Side-chain swaps in a nanobody against a VRR-NUC domain-containing protein

The target is a VRR-NUC domain-containing protein: MKRKITPWYNTLGKEQLLHSSVCDYLDYEYPHIFYFHPHNEARRTPYERFLIKVMRLRPGLPDILVPIPKKGRTGMALEFKIKPNKLTENQIHIIDIFNSYNWKVNVCYDFDEAKIYIDQYLKKID

The starting nanobody, numbered sequentially along its chain: EVQLVESGGGVVQPGRSLRLSCAASGFTLSRYGMHWVRQAPGKGLEWIGNIYSNGKTNYNPSLKSLVTISRDDSTNTLYLQMNSLRAEDTAIYYCAREDYSTAEYGIEGLAYWGKGTLVTVSS

A model of the two together, with the target as the first chain:
């Protein structure tokens, strides 16, 4: 898997780089597995903030959702964090809701953790 | 500062019911998963059950018919209702909060604990 060389990669923060590298891994190792990043951050005009309210945008959603049932779970989610940053109250609340519906939600602080969680969930156990 | 304070313990007769309270401060109780755990004298910790932030509950199968977990969001208080108490229910009862900061599940993954309240079931 080859990262594109563009000066815009220099604008990414550490969490965005982690997010991107995990997506690269998913694309390379699990090319037939559906996953997505739900809508979350954007600059908001007053009209966009109105739309966010009526369309029920939810703060604290995990960064990556893999809605594929495996291992007795409904799906898997990944939340990326860079130490020493902690989960926000909204993130904790949403993780708890996902757990109540039997999702596997993983908080990942680096690529190696994310890879382990992804492989544990998606690889077939014989 | 996150604080959890259990109350309502004491000496009760077998067959009676008892409701324990856990007063939470420093956070909004209804935003977090909350647990009840007990420790009988000389024994390890035993998970009783949990309530998710959305109100769904889960119970230790061996205790399921005897306990109910609830909360009152207006007073920021968690409750444990125990019925048909037996001598074997004698224990220190703790409430605890999830923080999801580690990959560990169960009792080992609970970050914040109260000091506990003693329940003694005795004739």
């Amino acid at each position: 898997m080859k990262r594109k060389i563009t000066p815009w990669y220099n604008t990414l923060g550490k969490e965005q780089l982690l997010h991107s590298s995990v997506c690269d891994y998913l694309d390379y190792e699990y090319p037939h597995i559906f996953y997505f990043h739900p809508h979350n951050e954007a600059r908001r005009t007053p009209y966009e903030r109105f739309l966010i309210k009526v369309m029920r945008l939810r703060p604290g959603l995990p960064d990556i959702l893999v809605p594929i049932p495996k291992k007795g779970r409904t799906g898997m989610a990944l939340e990326f964090k860079i130490k020493p940053n902690k989960l926000t109250e909204n993130q904790i609340h949403i993780i708890d809701i996902f757990n109540s519906y039997n999702w596997k939600v993983n908080v990942c602080y680096d690529f190696d953790e994310a890879k382990i969680y992804i492989d544990q969930y998606l690889k077939k156990i014989d | 500062e996150v604080q959890l304070v259990e109350s309502g313990g004491g000496v009760v007769q077998p067959g009676r019911s008892l409701r324990l309270s856990c007063a939470a401060s420093g956070f909004t109780l209804s935003r977090y998963g909350m647990h009840w755990v007990r420790q009988a004298p000389g024994k390890g910790l035993e998970w009783i059950g949990n309530i998710y932030s959305n109100g769904k509950t889960n119970y230790n199968p061996s205790l399921k018919s005897l306990v109910t977990i609830s909360r009152d969001d207006s007073t920021n208080t968690l409750y444990l209702q125990m019925n048909s108490l037996r001598a074997e229910d004698t224990a220190i009862y703790y409430c605890a909060r999830e923080d999801y900061s580690t990959a560990e599940y169960g009792i080992e993954g609970l970050a914040y604990w109260g000091k506990g309240t003693l329940v003694t079931v005795s004739s």

Every structure here is a prediction, and every binding outcome is computed from those structures rather than measured.

1. Problem: What happens when S101W replaces a small serine in the binder's CDR3 with tryptophan? Solution: The modelled interaction gets weaker. Ser101 only grazes target Tyr109, and with tryptophan the binder has no reliable placement, so new contacts cannot be read. The large ring may be hard to fit here. The starting sequence remains the working design.

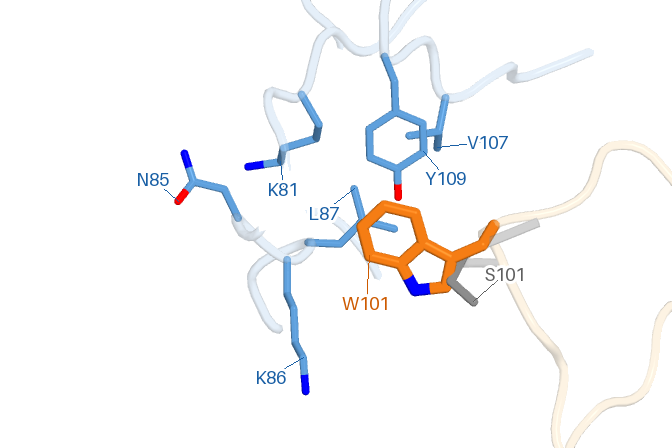
S101W near target Leu87, Val107 and Tyr109, with the old side chain in gray, the new one in orange and target residues in blue. Dashes in these pictures mark polar contacts in a single prediction; a bond that most other predictions lack is treated as absent in the text.

2. Problem: How does the binder fare with N54K, which puts a long, charged side chain in CDR2? Solution: Computed binding goes down sharply, and the swap is dropped. Asn54 hydrogen-bonds to target Ser100, whereas the lysine variant finds no dependable pose. A short, neutral amide probably suits this spacing better than lysine does.

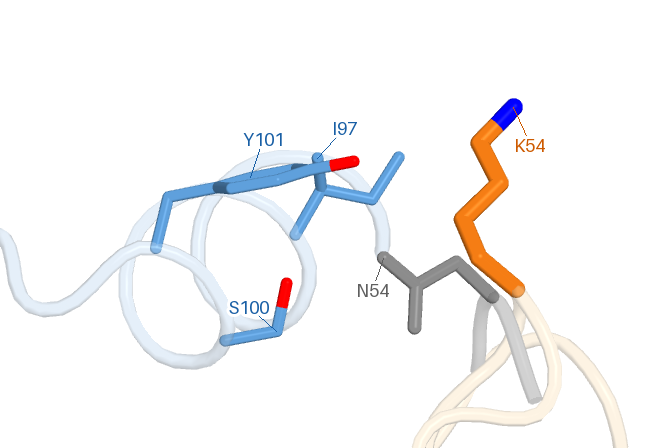
N54K laid onto the working design's pose, beside target Ile97, Ser100 and Tyr101.

3. Problem: What follows from Y52R, trading an aromatic ring in CDR2 for arginine? Solution: The variant is expected to be a much weaker binder. Tyr52 rests against target Asp96, Asn99 and Ser100 along a helix, and with arginine the complex becomes uncertain. A positive charge near an aspartate apparently cannot replace the ring's packing, so tyrosine stays.

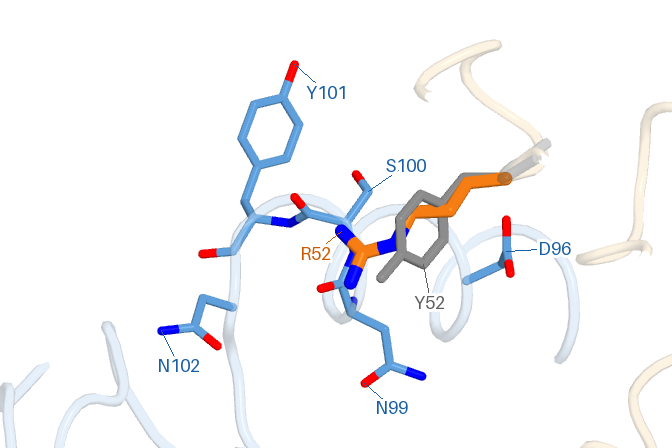
Y52R overlaid on the working design's pose, with target Asp96, Asn99 and Ser100.

4. Problem: S53T adds one methyl group in CDR2; what does it do? Solution: The swap is predicted to be neutral and is not kept. Ser53 hydrogen-bonds to target His93 and Asp96; threonine keeps the Asp96 bonds but only packs against His93. Elsewhere, binder Gly33 loses its bond to target Asp96, binder Tyr100 gains one to target Asn99, and binder Tyr105 moves from target Lys104 to the Val105 backbone. These changes seem to balance.

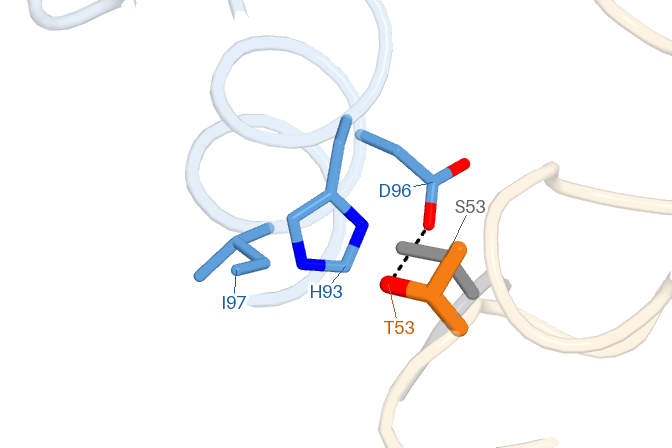
S53T beside target His93, Asp96 and Ile97.

5. Problem: What is the effect of Y52K, which puts lysine in place of the CDR2 tyrosine? Solution: The predicted effect is strongly negative, and Tyr52 stays. The ring lies across target Asp96, Asn99 and Ser100, while the lysine variant cannot be placed with confidence. Together with the arginine trial, this suggests that flexible, charged chains are poor substitutes for a flat surface here.

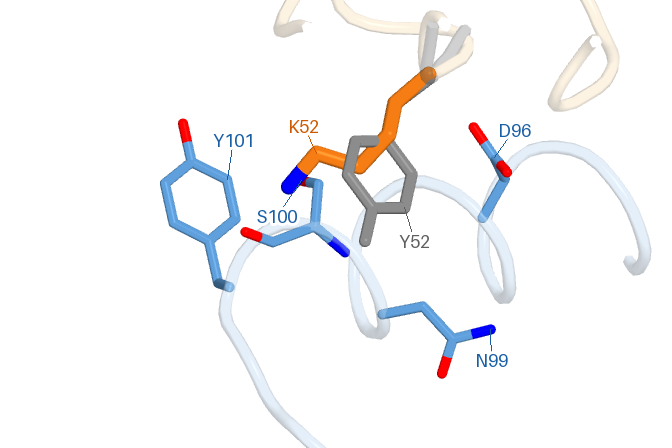
Y52K laid onto the working design's pose, near target Asp96, Asn99 and Ser100.

6. Problem: How does Y105L, from tyrosine to leucine in CDR3, compare with the working design? Solution: Computed binding is about the same, so tyrosine is retained. Tyr105 packs against and hydrogen-bonds to target Lys104 on a strand; leucine merely brushes target Arg73. Binder Arg31 meanwhile gains a hydrogen bond to target His93. Either the lost contacts matter little or this gain offsets them.

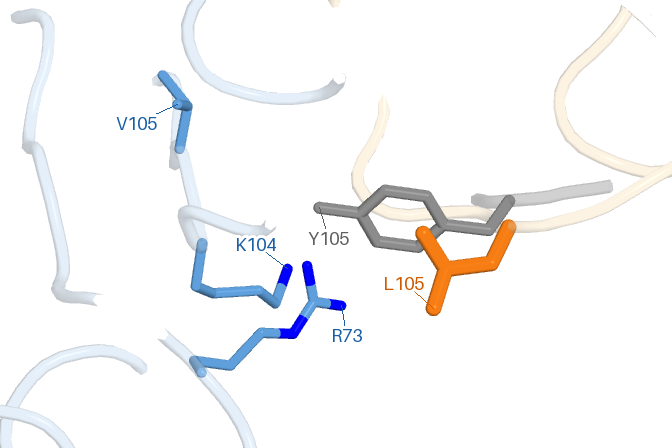
Y105L with target Arg73, Lys104 and Val105.

7. Problem: What comes of G33Y, which gives a CDR1 glycine an aromatic side chain? Solution: It is predicted to be highly deleterious and is set aside. The backbone of Gly33 hydrogen-bonds to target Asp96, and the variant yields no trustworthy pose. Glycine probably lets the loop approach the helix closely, leaving little room for a ring.

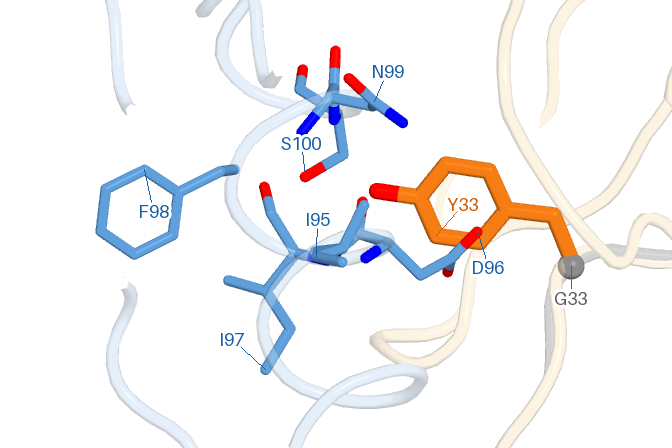
G33Y overlaid on the working design's pose, along target Ile95 through Ser100.

8. Problem: R31K exchanges one positive side chain for another in CDR1; how does the design respond? Solution: The modelled interaction is essentially unchanged, and arginine stays. Arg31 lies against target Glu89 and His93 and hydrogen-bonds to Asn90, while lysine keeps only the His93 packing. Arginine's extra contacts therefore seem dispensable. In this variant, binder Glu98 also comes close to target Asp96, another negative charge.

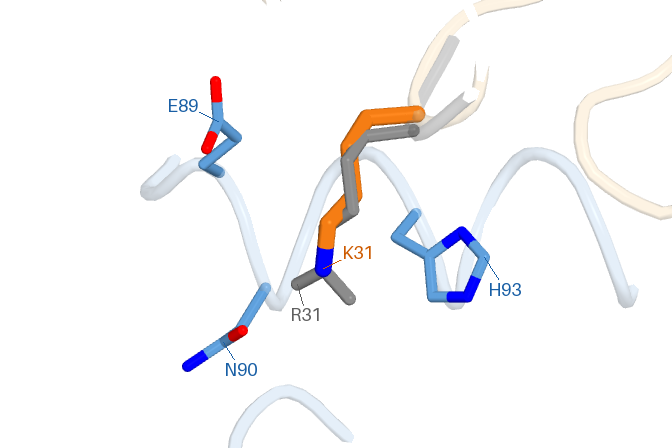
R31K beside target Glu89, Asn90 and His93.

9. Problem: What happens when A103N replaces a CDR3 alanine with asparagine? Solution: The modelled interaction gets much stronger, and this variant becomes the working design. Ala103 touches only target Tyr117. Asparagine packs against target Asn106, Val107 and Tyr117, and hydrogen-bonds to both Tyr117 and the Val107 backbone. An amide can donate and accept hydrogen bonds, which likely suits the accessible backbone of this strand. Backbone hydrogen bonds also appear from binder Arg31 to target His93 and from binder Ser101 to target Tyr109, while binder Ser53 loses its packing against target Asp96.

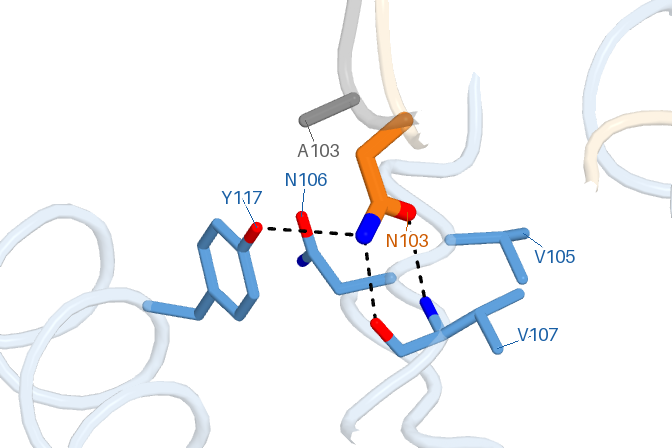
A103N with target Val105, Asn106, Val107 and Tyr117.

10. Problem: With Asn103 in place, what does S53Y in CDR2 do? Solution: Computed binding goes down steeply, so serine is kept. Ser53 hydrogen-bonds to target His93 and Asp96, and the tyrosine variant has no convincing placement. Since threonine is tolerated, size is the likely problem: tyrosine also offers a hydroxyl, but at the far end of a bulky ring.

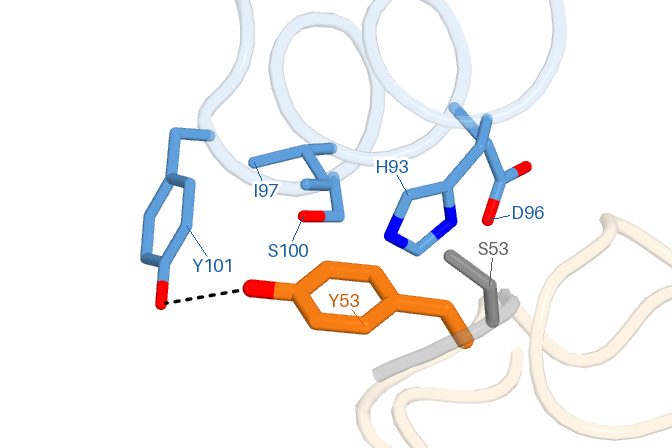
S53Y laid onto the working design's pose, near target His93, Asp96 and Ile97.

11. Problem: E98R reverses a charge in CDR3; what is the result? Solution: The swap is predicted to be beneficial and joins A103N in the working design. Both glutamate and arginine only skim target Ile92, so direct contacts do not explain the gain. Elsewhere, binder Tyr105 picks up packing and a hydrogen bond with target Asn99. One possibility is that a positive charge better suits a target helix carrying Glu89 and Asp96, although Arg98 forms no salt bridge to it.

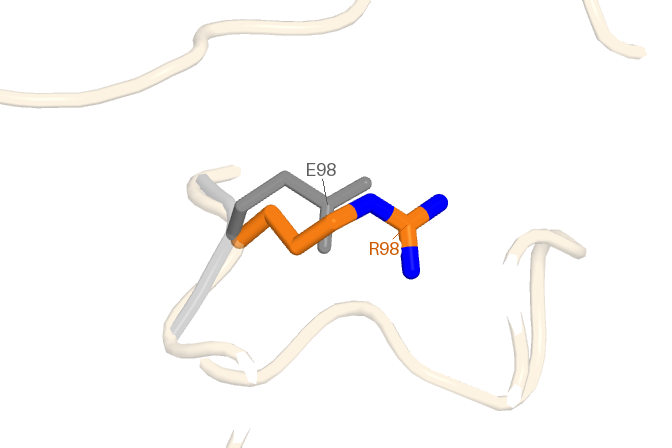
E98R, with no target residue close enough to be drawn.

12. Problem: What changes when Y52F removes the hydroxyl from the CDR2 tyrosine? Solution: The predicted effect is neutral, and the working design keeps Tyr52. Phenylalanine covers the same target residues, Asp96, Asn99 and Ser100. Set beside the arginine and lysine trials, this points to the ring as the useful part of the side chain.

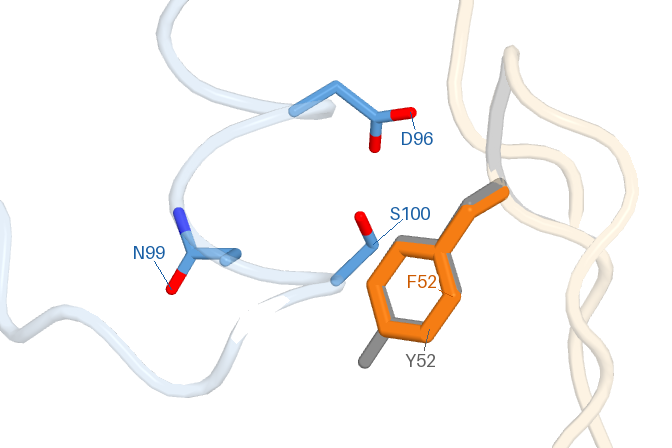
Y52F against target Asp96, Asn99 and Ser100.

13. Problem: How does K56H, from lysine to histidine in CDR2, turn out? Solution: The variant is expected to bind about equally well and is not carried forward. Lys56 hydrogen-bonds to the backbone of target Ser100, whereas histidine leans on target Tyr101. One modest contact seems to stand in for another.

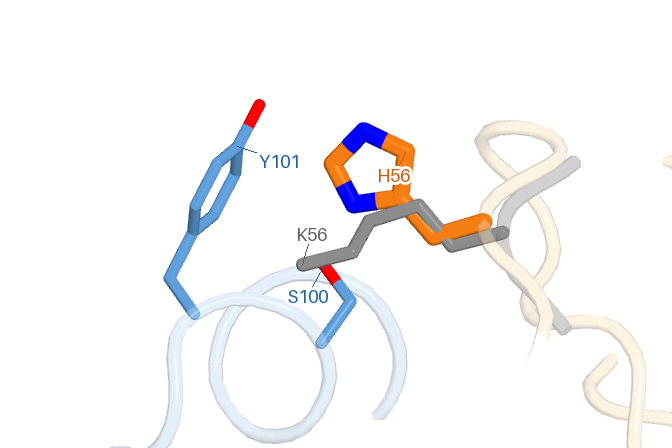
K56H beside target Ser100 and Tyr101.

14. Problem: What follows when D99I makes an acidic CDR3 residue hydrophobic? Solution: The modelled interaction gets far weaker, and Asp99 stays. Both side chains pack against target Ile92, but the binder's pose shifts. Binder Arg97 gains a salt bridge to target Glu89, and binder Tyr100 reaches target Leu87 and the Val107 backbone. In exchange, Tyr100 loses its packing and hydrogen bond with target Asp96, and binder Ser53 loses its bond to target His93. Aspartate may help hold the loop in a shape that supports those helix contacts.

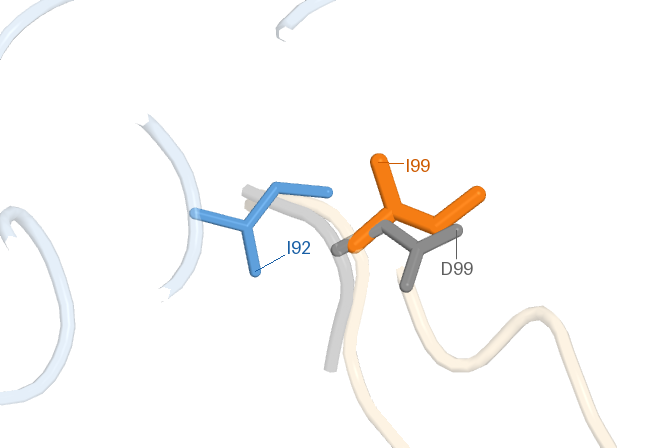
D99I next to target Ile92.

15. Problem: What does Y105H, a smaller and more polar ring in CDR3, do to the design? Solution: Computed binding holds roughly level, and tyrosine remains. In the working design Tyr105 packs against and hydrogen-bonds to target Asn99; histidine bonds to target Lys104 instead. As with leucine earlier, the position appears tolerant, which casts doubt on the Asn99 contact as the reason for the gain in trial 11.

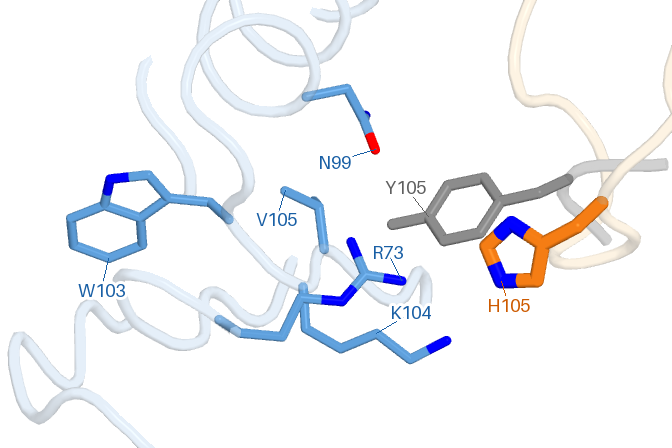
Y105H among target Arg73, Asn99 and Lys104.

16. Problem: Y32R brings a positive charge into CDR1; how does it fare? Solution: It is predicted to be neutral and is not adopted. Tyr32 hydrogen-bonds to target Glu89 and packs against Glu89 and Ile92. Arginine forms a salt bridge with that glutamate and still touches the isoleucine. Both side chains pair a polar tip with a surface for packing, so they probably do the same job.

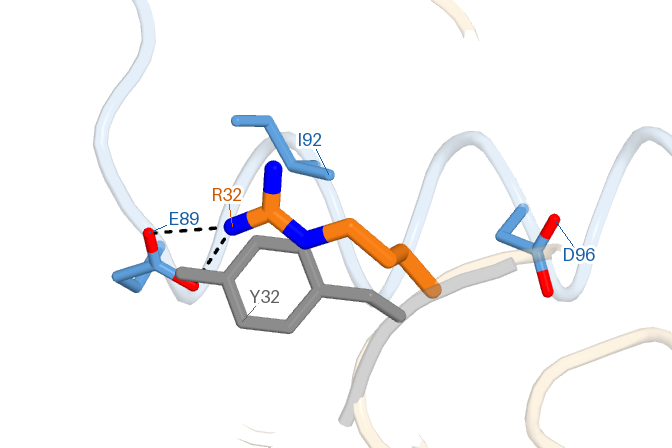
Y32R with target Glu89, Ile92 and Asp96.

17. Problem: What is the outcome of Y100Q, which exchanges a CDR3 ring for an amide? Solution: The variant is expected to be a far weaker binder, so Tyr100 is kept. Tyrosine spans target Ile92, Ile95, Asp96 and Asn99 and hydrogen-bonds to Asp96; with glutamine no reliable complex emerges. Glutamine can form hydrogen bonds, but it presumably lacks the broad nonpolar face that covers the two isoleucines.

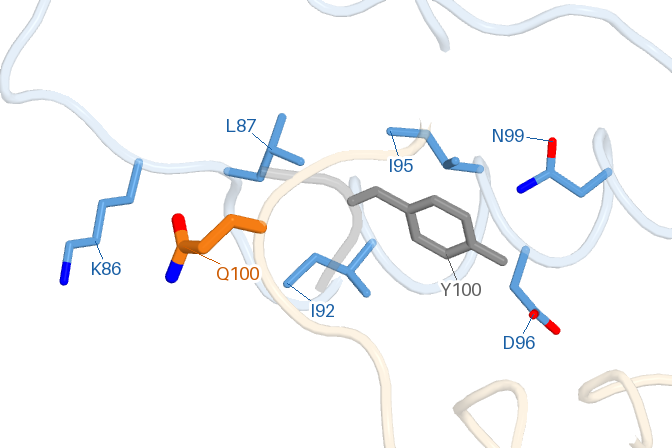
Y100Q overlaid on the working design's pose, with target Ile92, Ile95, Asp96 and Asn99.

The best design in the series carries E98R+A103N and is expected to be a much stronger binder than the start, though its interface is predicted with only moderate confidence.

Its sequence is: EVQLVESGGGVVQPGRSLRLSCAASGFTLSRYGMHWVRQAPGKGLEWIGNIYSNGKTNYNPSLKSLVTISRDDSTNTLYLQMNSLRAEDTAIYYCARRDYSTNEYGIEGLAYWGKGTLVTVSS

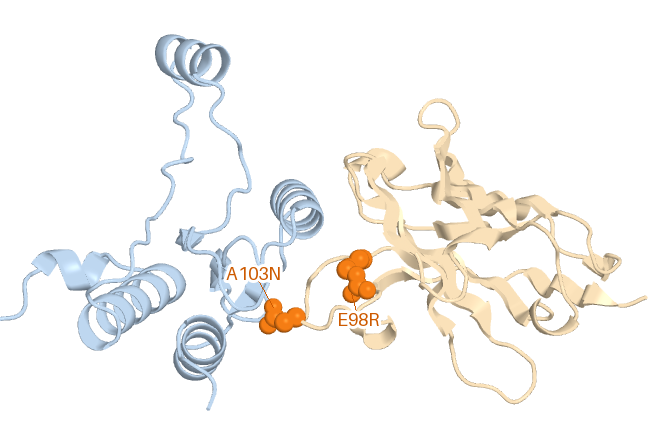
The whole final complex, with the target in pale blue, the binder in pale orange and the E98R+A103N side chains as orange spheres.

What does this target want from a binder? The predictions favor a close fit to the target helix around Asp96. Binder positions 52 and 100 appear to need aromatic rings to cover it, with tyrosine or phenylalanine serving at 52 and tyrosine at 100. Around them, the favored binder residues are compact ones that form hydrogen bonds: Gly33, serine or threonine at 53, and Asn54.

Beyond the helix, the predictions favor asparagine at binder position 103, where it reaches the target's Val107 backbone and Tyr117. They also prefer arginine to glutamate at binder position 98, possibly for its charge. Binder positions 31, 32, 56 and 105 accept the alternatives tried with little change in computed binding.

The swaps to avoid in the binder, by these predictions, are bulky rings at 33, 53 and 101, long positive side chains at 52 and 54, glutamine at 100, and isoleucine at 99. A new contact, even a salt bridge, does not by itself raise computed binding, and it has to be weighed against the contacts it displaces.